Side-chain swaps in a minibinder against Aste57867_8832

The target is the Aste57867_8832 protein from Saprolegniaceae, or possibly one domain of it.

Target sequence: MKDVVQKQKLRKPKTGRKKKGAEIFLERRNNSVQQTRDRKKEARKRLRMVQVQRNLDKQLDHLKAFPVNQTPVVKRPKGPLRQEEWKLRGAARPAALLARIAAGECDADGNEFKAPEPTKDFYEEMRGRFAEHKDTMEYLRLRKDLALATCAAGMMDAGIAHFEECMELDPTDAICAREGLVCALLDEGRADEARGIIDRYENVASPVLDYCRTIIEYVSWEVLEEDGSSEEIVQAAFAKAWAGNPFIAMFIAGYDAFNAVVEYVEDIKAPKRGSIEESFVYCAHNIGVWLDTVGARAWIQKEIADRNEPVATESDCTDQMYLGMYTTAVEMFKEEMAAGEEGDEGMDDDDE

Starting binder: MSPPPPPSLESLKEELKEILKFIADSYEKNREKIKQWRELLEELEEDKDNEEDDEDIEFLRYYLFRLAFRLAPQKWILRRKESRR

The predicted pose of the binder on its target:
Amino acid sequence: MKDVVQKQKLRKPKTGRKKKGAEIFLERRNNSVQQTRDRKKEARKRLRMVQVQRNLDKQLDHLKAFPVNQTPVVKRPKGPLRQEEWKLRGAARPAALLARIAAGECDADGNEFKAPEPTKDFYEEMRGRFAEHKDTMEYLRLRKDLALATCAAGMMDAGIAHFEECMELDPTDAICAREGLVCALLDEGRADEARGIIDRYENVASPVLDYCRTIIEYVSWEVLEEDGSSEEIVQAAFAKAWAGNPFIAMFIAGYDAFNAVVEYVEDIKAPKRGSIEESFVYCAHNIGVWLDTVGARAWIQKEIADRNEPVATESDCTDQMYLGMYTTAVEMFKEEMAAGEEGDEGMDDDDE
Amino acid sequence: MSPPPPPSLESLKEELKEILKFIADSYEKNREKIKQWRELLEELEEDKDNEEDDEDIEFLRYYLFRLAFRLAPQKWILRRKESRR
């Protein structure tokens, strides 16, 4: 399972590795175009710069050495010896104290088993309960911001570790760090871990996670052919995701429309569940997995075509600009499906 | 055996500042690279002599798209910081 997103990332176009098109072109032109050789030499030099830049992208390992994103967890000593403990070590222990220690009632200094006088700070004591206090909630929000920024900087392992700490500090995930975590895990090819996070929070509605589940199960079924996988499982996951937010599916299917407008999307701070704005945020972070998975976009296009078109209800909260962008995506999807039907003789489409 | 205590709030704030500086510098460099690659693409399209150049052009278009897609999270993080006003 964890190979799936890695295979998708390894399936980035490798036309440069073949080099057959450029080599064939050069061989065919050697004899006929002597005076244009300087222009083509410069173009090859520039294409070589693209390849060098791609290698630099692979060499971003120095980001893992970025000192700030490797902030060590502050290691608190396991209760330094308190001053009173030193006093007891300098004197013979009374038999009554030894009896209490043997009975398990206290530690060696006579303290009840809440340890030596705690020197832990407030945040260590609150571990697992960060949702219960406003200061620890502020800490969680800051840690999530750091996780998002760390991932945006390309330091995915460190960003994932920050997300995971958010979930250890608050297993209820009050700040909704799970959506960023699943996105980062899928980008890194860690699909089994992503599935585990989705399963843990399956009782909390999230169209974002429902579409992440859909692509996970699509890969399990169609790409990996794992035991127990099936198209029916993918279709059930998609039906749930679609019921929560159909706009996400339309932007995946109408990818060219999303690509044309993605640079015009301004700040979207907190999109409502089920909104067009949510679909922009989802696609900005997650559309890559759909594009890199062979057959996934075509599959979702067919699933959409087999359904009634979603009612394009103008939500009172939906900005007219975003509605216009969505309408464009629907139009492009319909044009794409119409062109495909002219040449489609597939048997499965007859069962529509 | 017990998990280590969480980092201090001040340590996280310092780390976030450093990462945001890195993102801002990275965003500017990548945006300039995209401009340079778009100029190269335009030159290749004007200069193509036959249909075999189309494979190089399509490779460059795909690569430019992937670079621009990589910038979207950085742009949104920087925009969130500015919108605190």

All structures and binding changes here are computer predictions, not laboratory measurements.

Step 1. The binder swaps E15Q and D49S are predicted to be neutral. Gln15 still rests on target Leu146 but loses glutamate's hydrogen bond to His162, while Ser49 gives up a salt bridge to target Lys40. Neither polar link seems essential, and the starting design remains the running best.

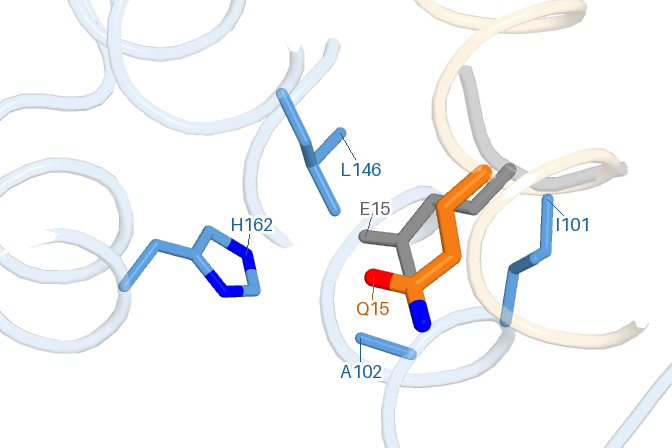
E15Q near target Leu146 and His162, with the old binder overlaid on the new pose: old side chain gray, new orange, target residues blue. Dashes in these pictures mark polar contacts in a single prediction; a bond that most other predictions lack is treated as absent in the text.

Step 2. D56V leaves computed binding about level and is not kept. In the binder's second helix, Asp56 only grazes target Leu47; valine meets Met49 instead as the pose shifts, apparently an even trade.

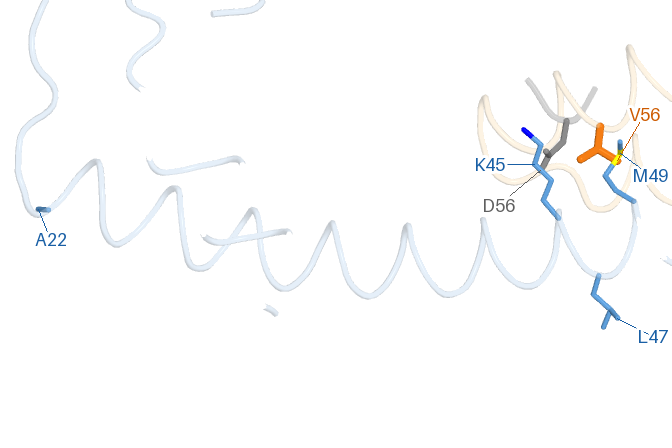
D56V with target Leu47 and Met49.

Step 3. With P6L and P73Y, computed binding goes up, giving a new running best. In the binder's opening loop, Leu6 keeps proline's contacts with target Tyr123 and Leu169, leaves Tyr139, and reaches Arg127, Glu165 and Glu124. It forms a backbone hydrogen bond to Glu124, and unlike proline it has an amide hydrogen to donate. In the second helix, Tyr73 extends proline's contact with target His285 to Ala152 and Ala284. Either swap, or both, could account for the gain.

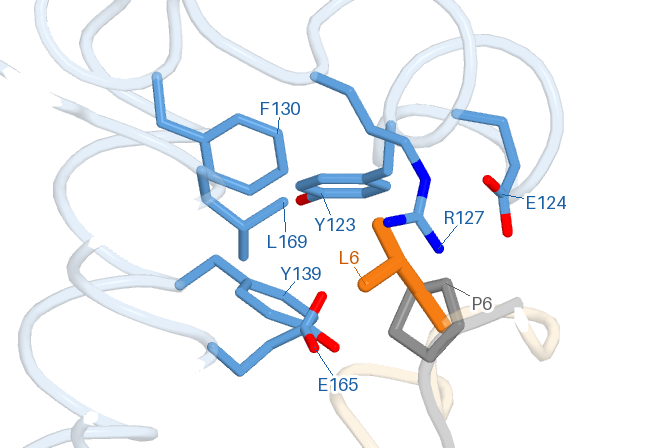
P6L among target Tyr123, Glu124, Arg127, Glu165 and Leu169.

Step 4. The pair F59W and L60F is predicted to be neutral. Neither old side chain holds a stable target contact in the running best. Both new rings reach target Leu47, and Trp59 also meets Gln51, but added contact need not mean added benefit. Neither swap stays.

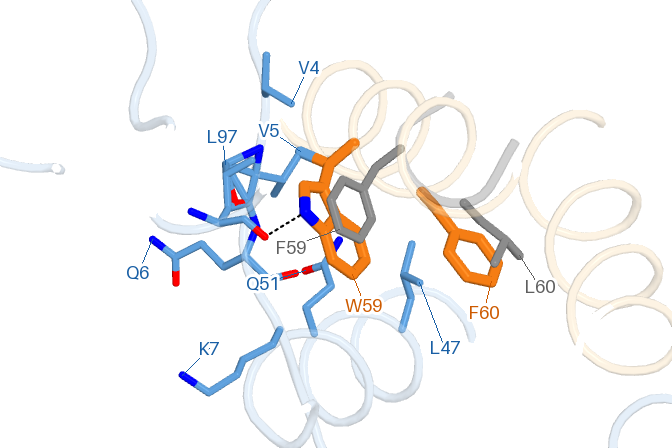
F59W and L60F with target Leu47 and Gln51.

Step 5. I19H, in the first helix, is predicted to be beneficial and joins the running best. Isoleucine lies against target Ala149, Thr150 and Met155. Histidine retains Ala149 and Thr150 and hydrogen-bonds to the latter. Its ring probably suits this spot because it can both pack and pair with a polar group, although the pose also shifts.

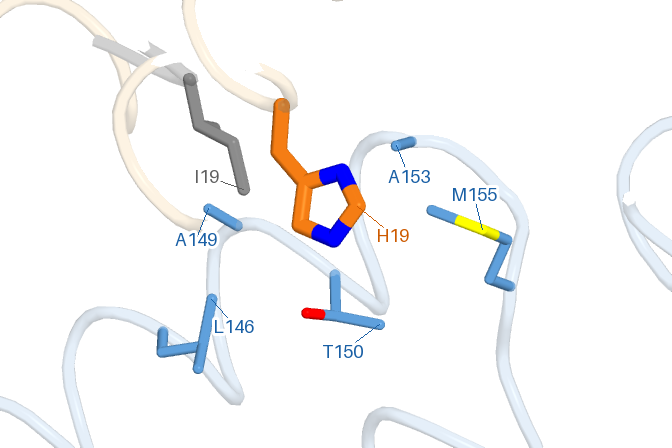
I19H beside target Ala149, Thr150 and Met155.

Step 6. Computed binding goes up with Y62E, Y63Q, F69W and R79K, and all four are carried forward. Where Phe69 touches target Ile287, the larger Trp69 also reaches Phe251, Phe280, Cys283 and Ala284. Glu62 and Gln63 lose their tyrosines' hydrogen bonds to target Asp292 and Asp57, respectively, while Lys79 trades a salt bridge with Glu266 for contact with Asp267. Better filling of the hydrophobic pocket is a plausible cause, but no variant isolates Trp69.

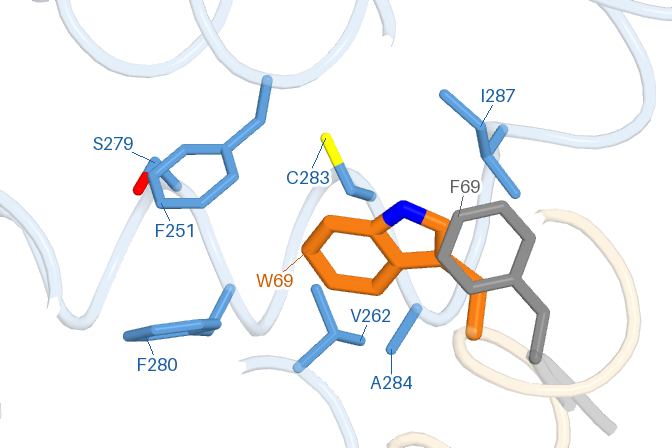
F69W among target Phe251, Phe280, Cys283, Ala284 and Ile287.

Step 7. Under L9G, L12Y, K48V and R61K, computed binding goes down sharply, so the set is discarded. The binder adopts a different pose. Gly9 loses leucine's contact with target Tyr139, and Tyr12 leaves Tyr139, Leu142, Arg143 and Leu146 for Phe122 and Asp135. Lys61 loses arginine's salt bridge to target Asp256; position 48 has no lasting contact either way. Disrupted leucine packing may be responsible, but the swaps cannot be separated.

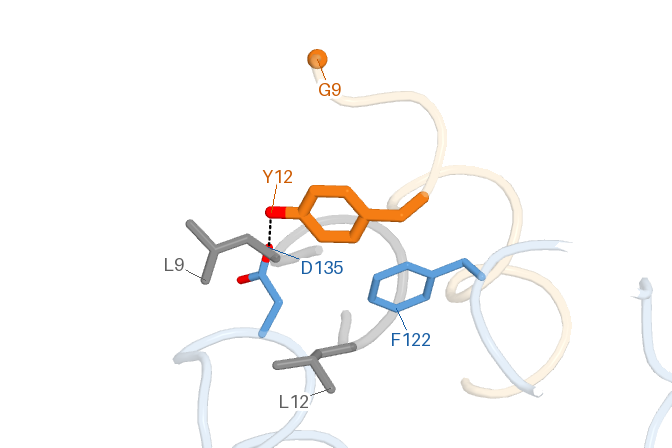
L12Y and L9G with target Phe122 and Asp135, the old binder overlaid on the new pose.

Step 8. L9I with S26Q is predicted to be neutral, and the running best stands. Ile9 preserves leucine's hydrophobic contact with target Tyr139 and adds Tyr123. Position 26 does not engage the target as either residue.

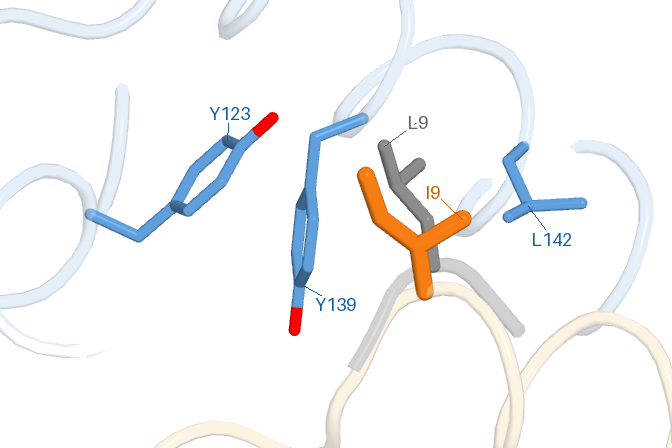
L9I with target Tyr123, Tyr139 and Leu142.

Step 9. R38K, L40I, F59Y and F65L together barely move computed binding and are not retained. Lys38 loses the salt bridge to target Glu263, while Ile40 matches leucine's contacts with Ala43, Arg46 and Leu47. Tyr59 keeps target Leu47 and Gln51 but not Val50 or Arg54, and Leu65 keeps Leu291 but not Ile287. These losses appear tolerable.

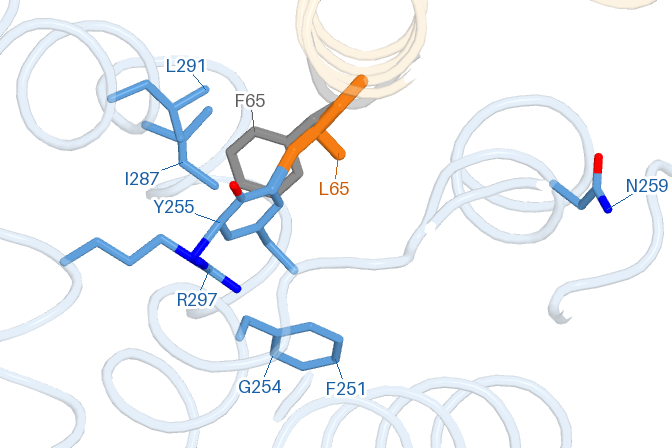
F65L near target Ile287 and Leu291.

Step 10. On its own, S26Q is again predicted to be neutral, so serine stays. This fits a position where neither side chain settles against the target.

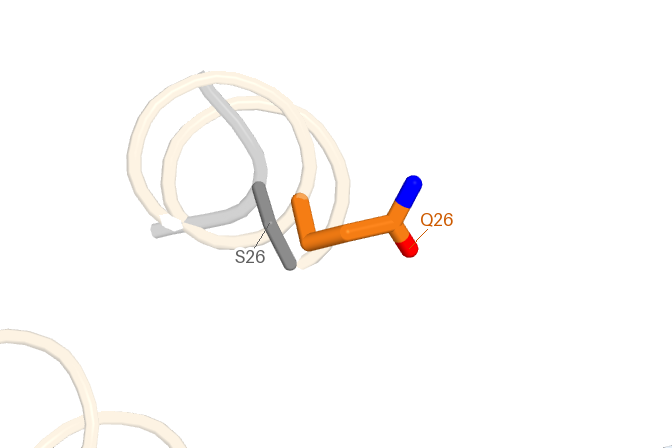
S26Q, with no target residue near enough to draw.

Step 11. The combination E15A, L40Y, R66Q and Y73E is predicted to be deleterious and is dropped. Ala15 still touches target Leu146, but Tyr40 loses leucine's hold on Ala43, Arg46 and Leu47. Gln66 forfeits arginine's packing and its salt bridge to target Asp292. Glu73 keeps His285 but leaves Ala152 and Ala284, nonpolar neighbours that may suit a charge poorly. Any of these losses could contribute.

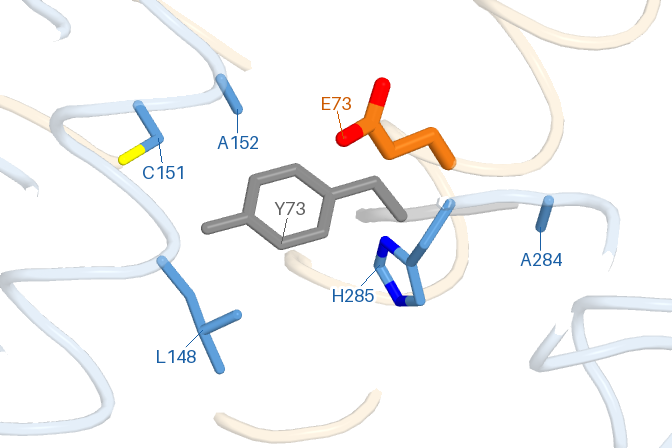
Y73E near target Ala152, Ala284 and His285.

Step 12. Computed binding holds steady with L6I, and leucine remains. Isoleucine keeps the backbone hydrogen bond to target Glu124 and most of the packing, exchanging Glu165 for Tyr139. The site seems to accept either branched shape.

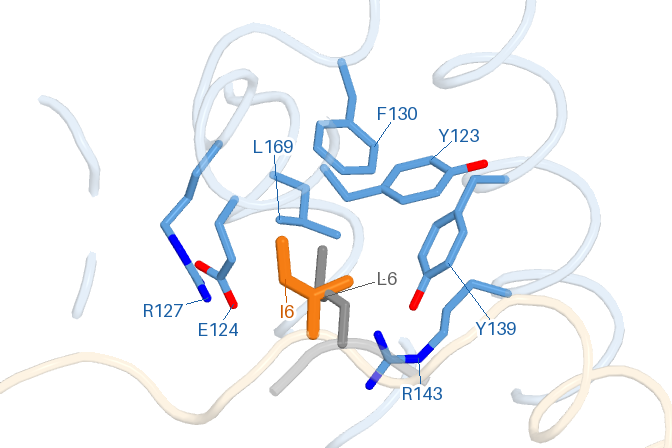
L6I among target Tyr123, Glu124, Arg127, Phe130, Tyr139 and Leu169.

Step 13. Y73L is predicted to be neutral and is not adopted. Leucine loses target Ala152 but still covers Ala284 and His285, suggesting that hydrophobic bulk is sufficient here without an aromatic ring.

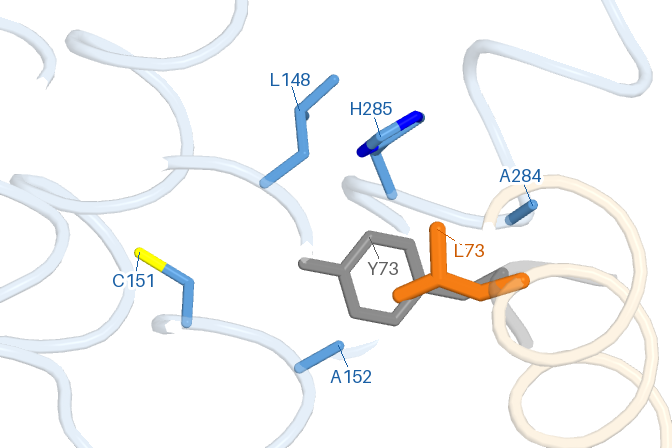
Y73L with target Ala152, Ala284 and His285.

Step 14. Combining F65L and Y73L also brings little change in computed binding, leaving the running best in place. Leu73 packs as in step 13. Leu65 keeps target Leu291 and replaces Ile287 with Tyr255 and Asn259, so this ring, too, appears replaceable.

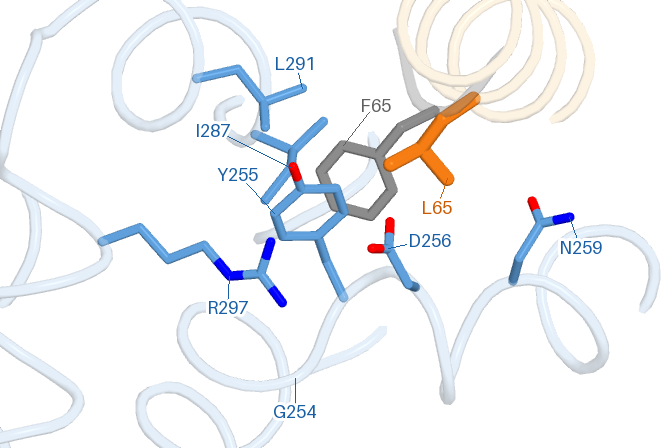
F65L with target Tyr255, Asn259, Ile287 and Leu291.

Step 15. P7Q and E15S are predicted to be neutral and are left out. Gln7 preserves the backbone hydrogen bond to target Tyr139 and hydrogen-bonds to Arg143, which proline simply rests against. Ser15 still meets target Leu146, like every residue tried at that position.

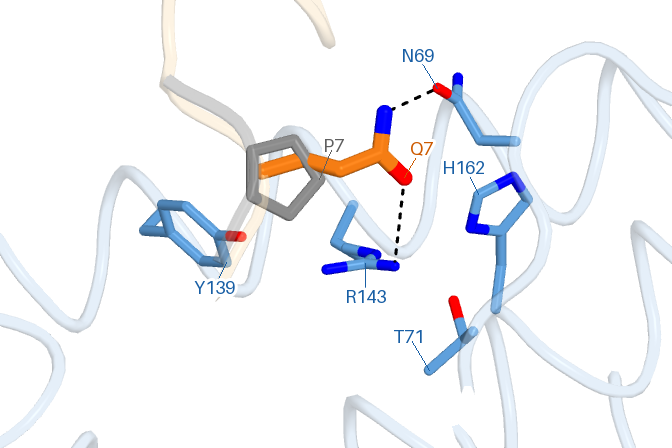
P7Q near target Tyr139 and Arg143, the old binder overlaid on the new pose.

The best design overall comes from step 6 and carries P6L, I19H, Y62E, Y63Q, F69W, P73Y and R79K. Its computed binding is far above the starting design's, and its interface is modelled with confidence.

Final binder: MSPPPLPSLESLKEELKEHLKFIADSYEKNREKIKQWRELLEELEEDKDNEEDDEDIEFLREQLFRLAWRLAYQKWILKRKESRR

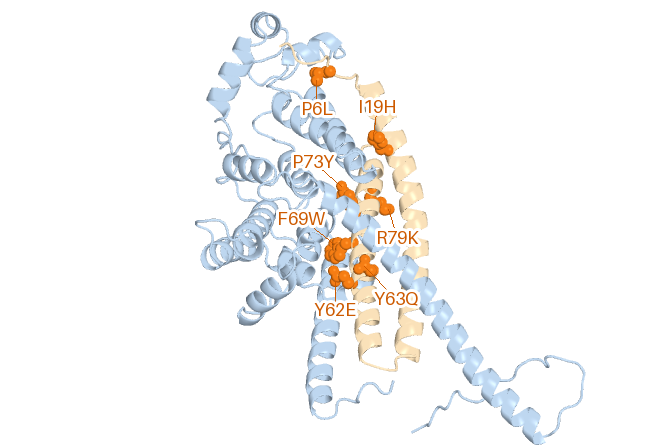
The final complex, with the target pale blue, the binder pale orange and side chains that differ from the start as orange spheres.

The predictions favor hydrophobic packing with a few well-placed hydrogen bonds. In the binder's loop and first helix, that means leucine or isoleucine at 6 and 9, near target Tyr123 and Tyr139, and leucine at 12, against Leu142 and Leu146. Histidine at 19, paired with target Thr150, has the clearest support because it is tested alone. In the second helix, the predictions favor tryptophan at 69 in the pocket around target Phe251, Phe280 and Ile287, tyrosine or leucine at 73 over Ala284 and His285, and phenylalanine or leucine at 65 against Leu291. Binder positions 15, 26, 49 and 56 look tolerant.

The warnings are less certain, since they come from grouped swaps. The predictions argue against glycine at binder position 9, tyrosine at 12 or 40 and glutamate at 73, and for keeping binder Arg61 and Arg66 paired with target Asp256 and Asp292.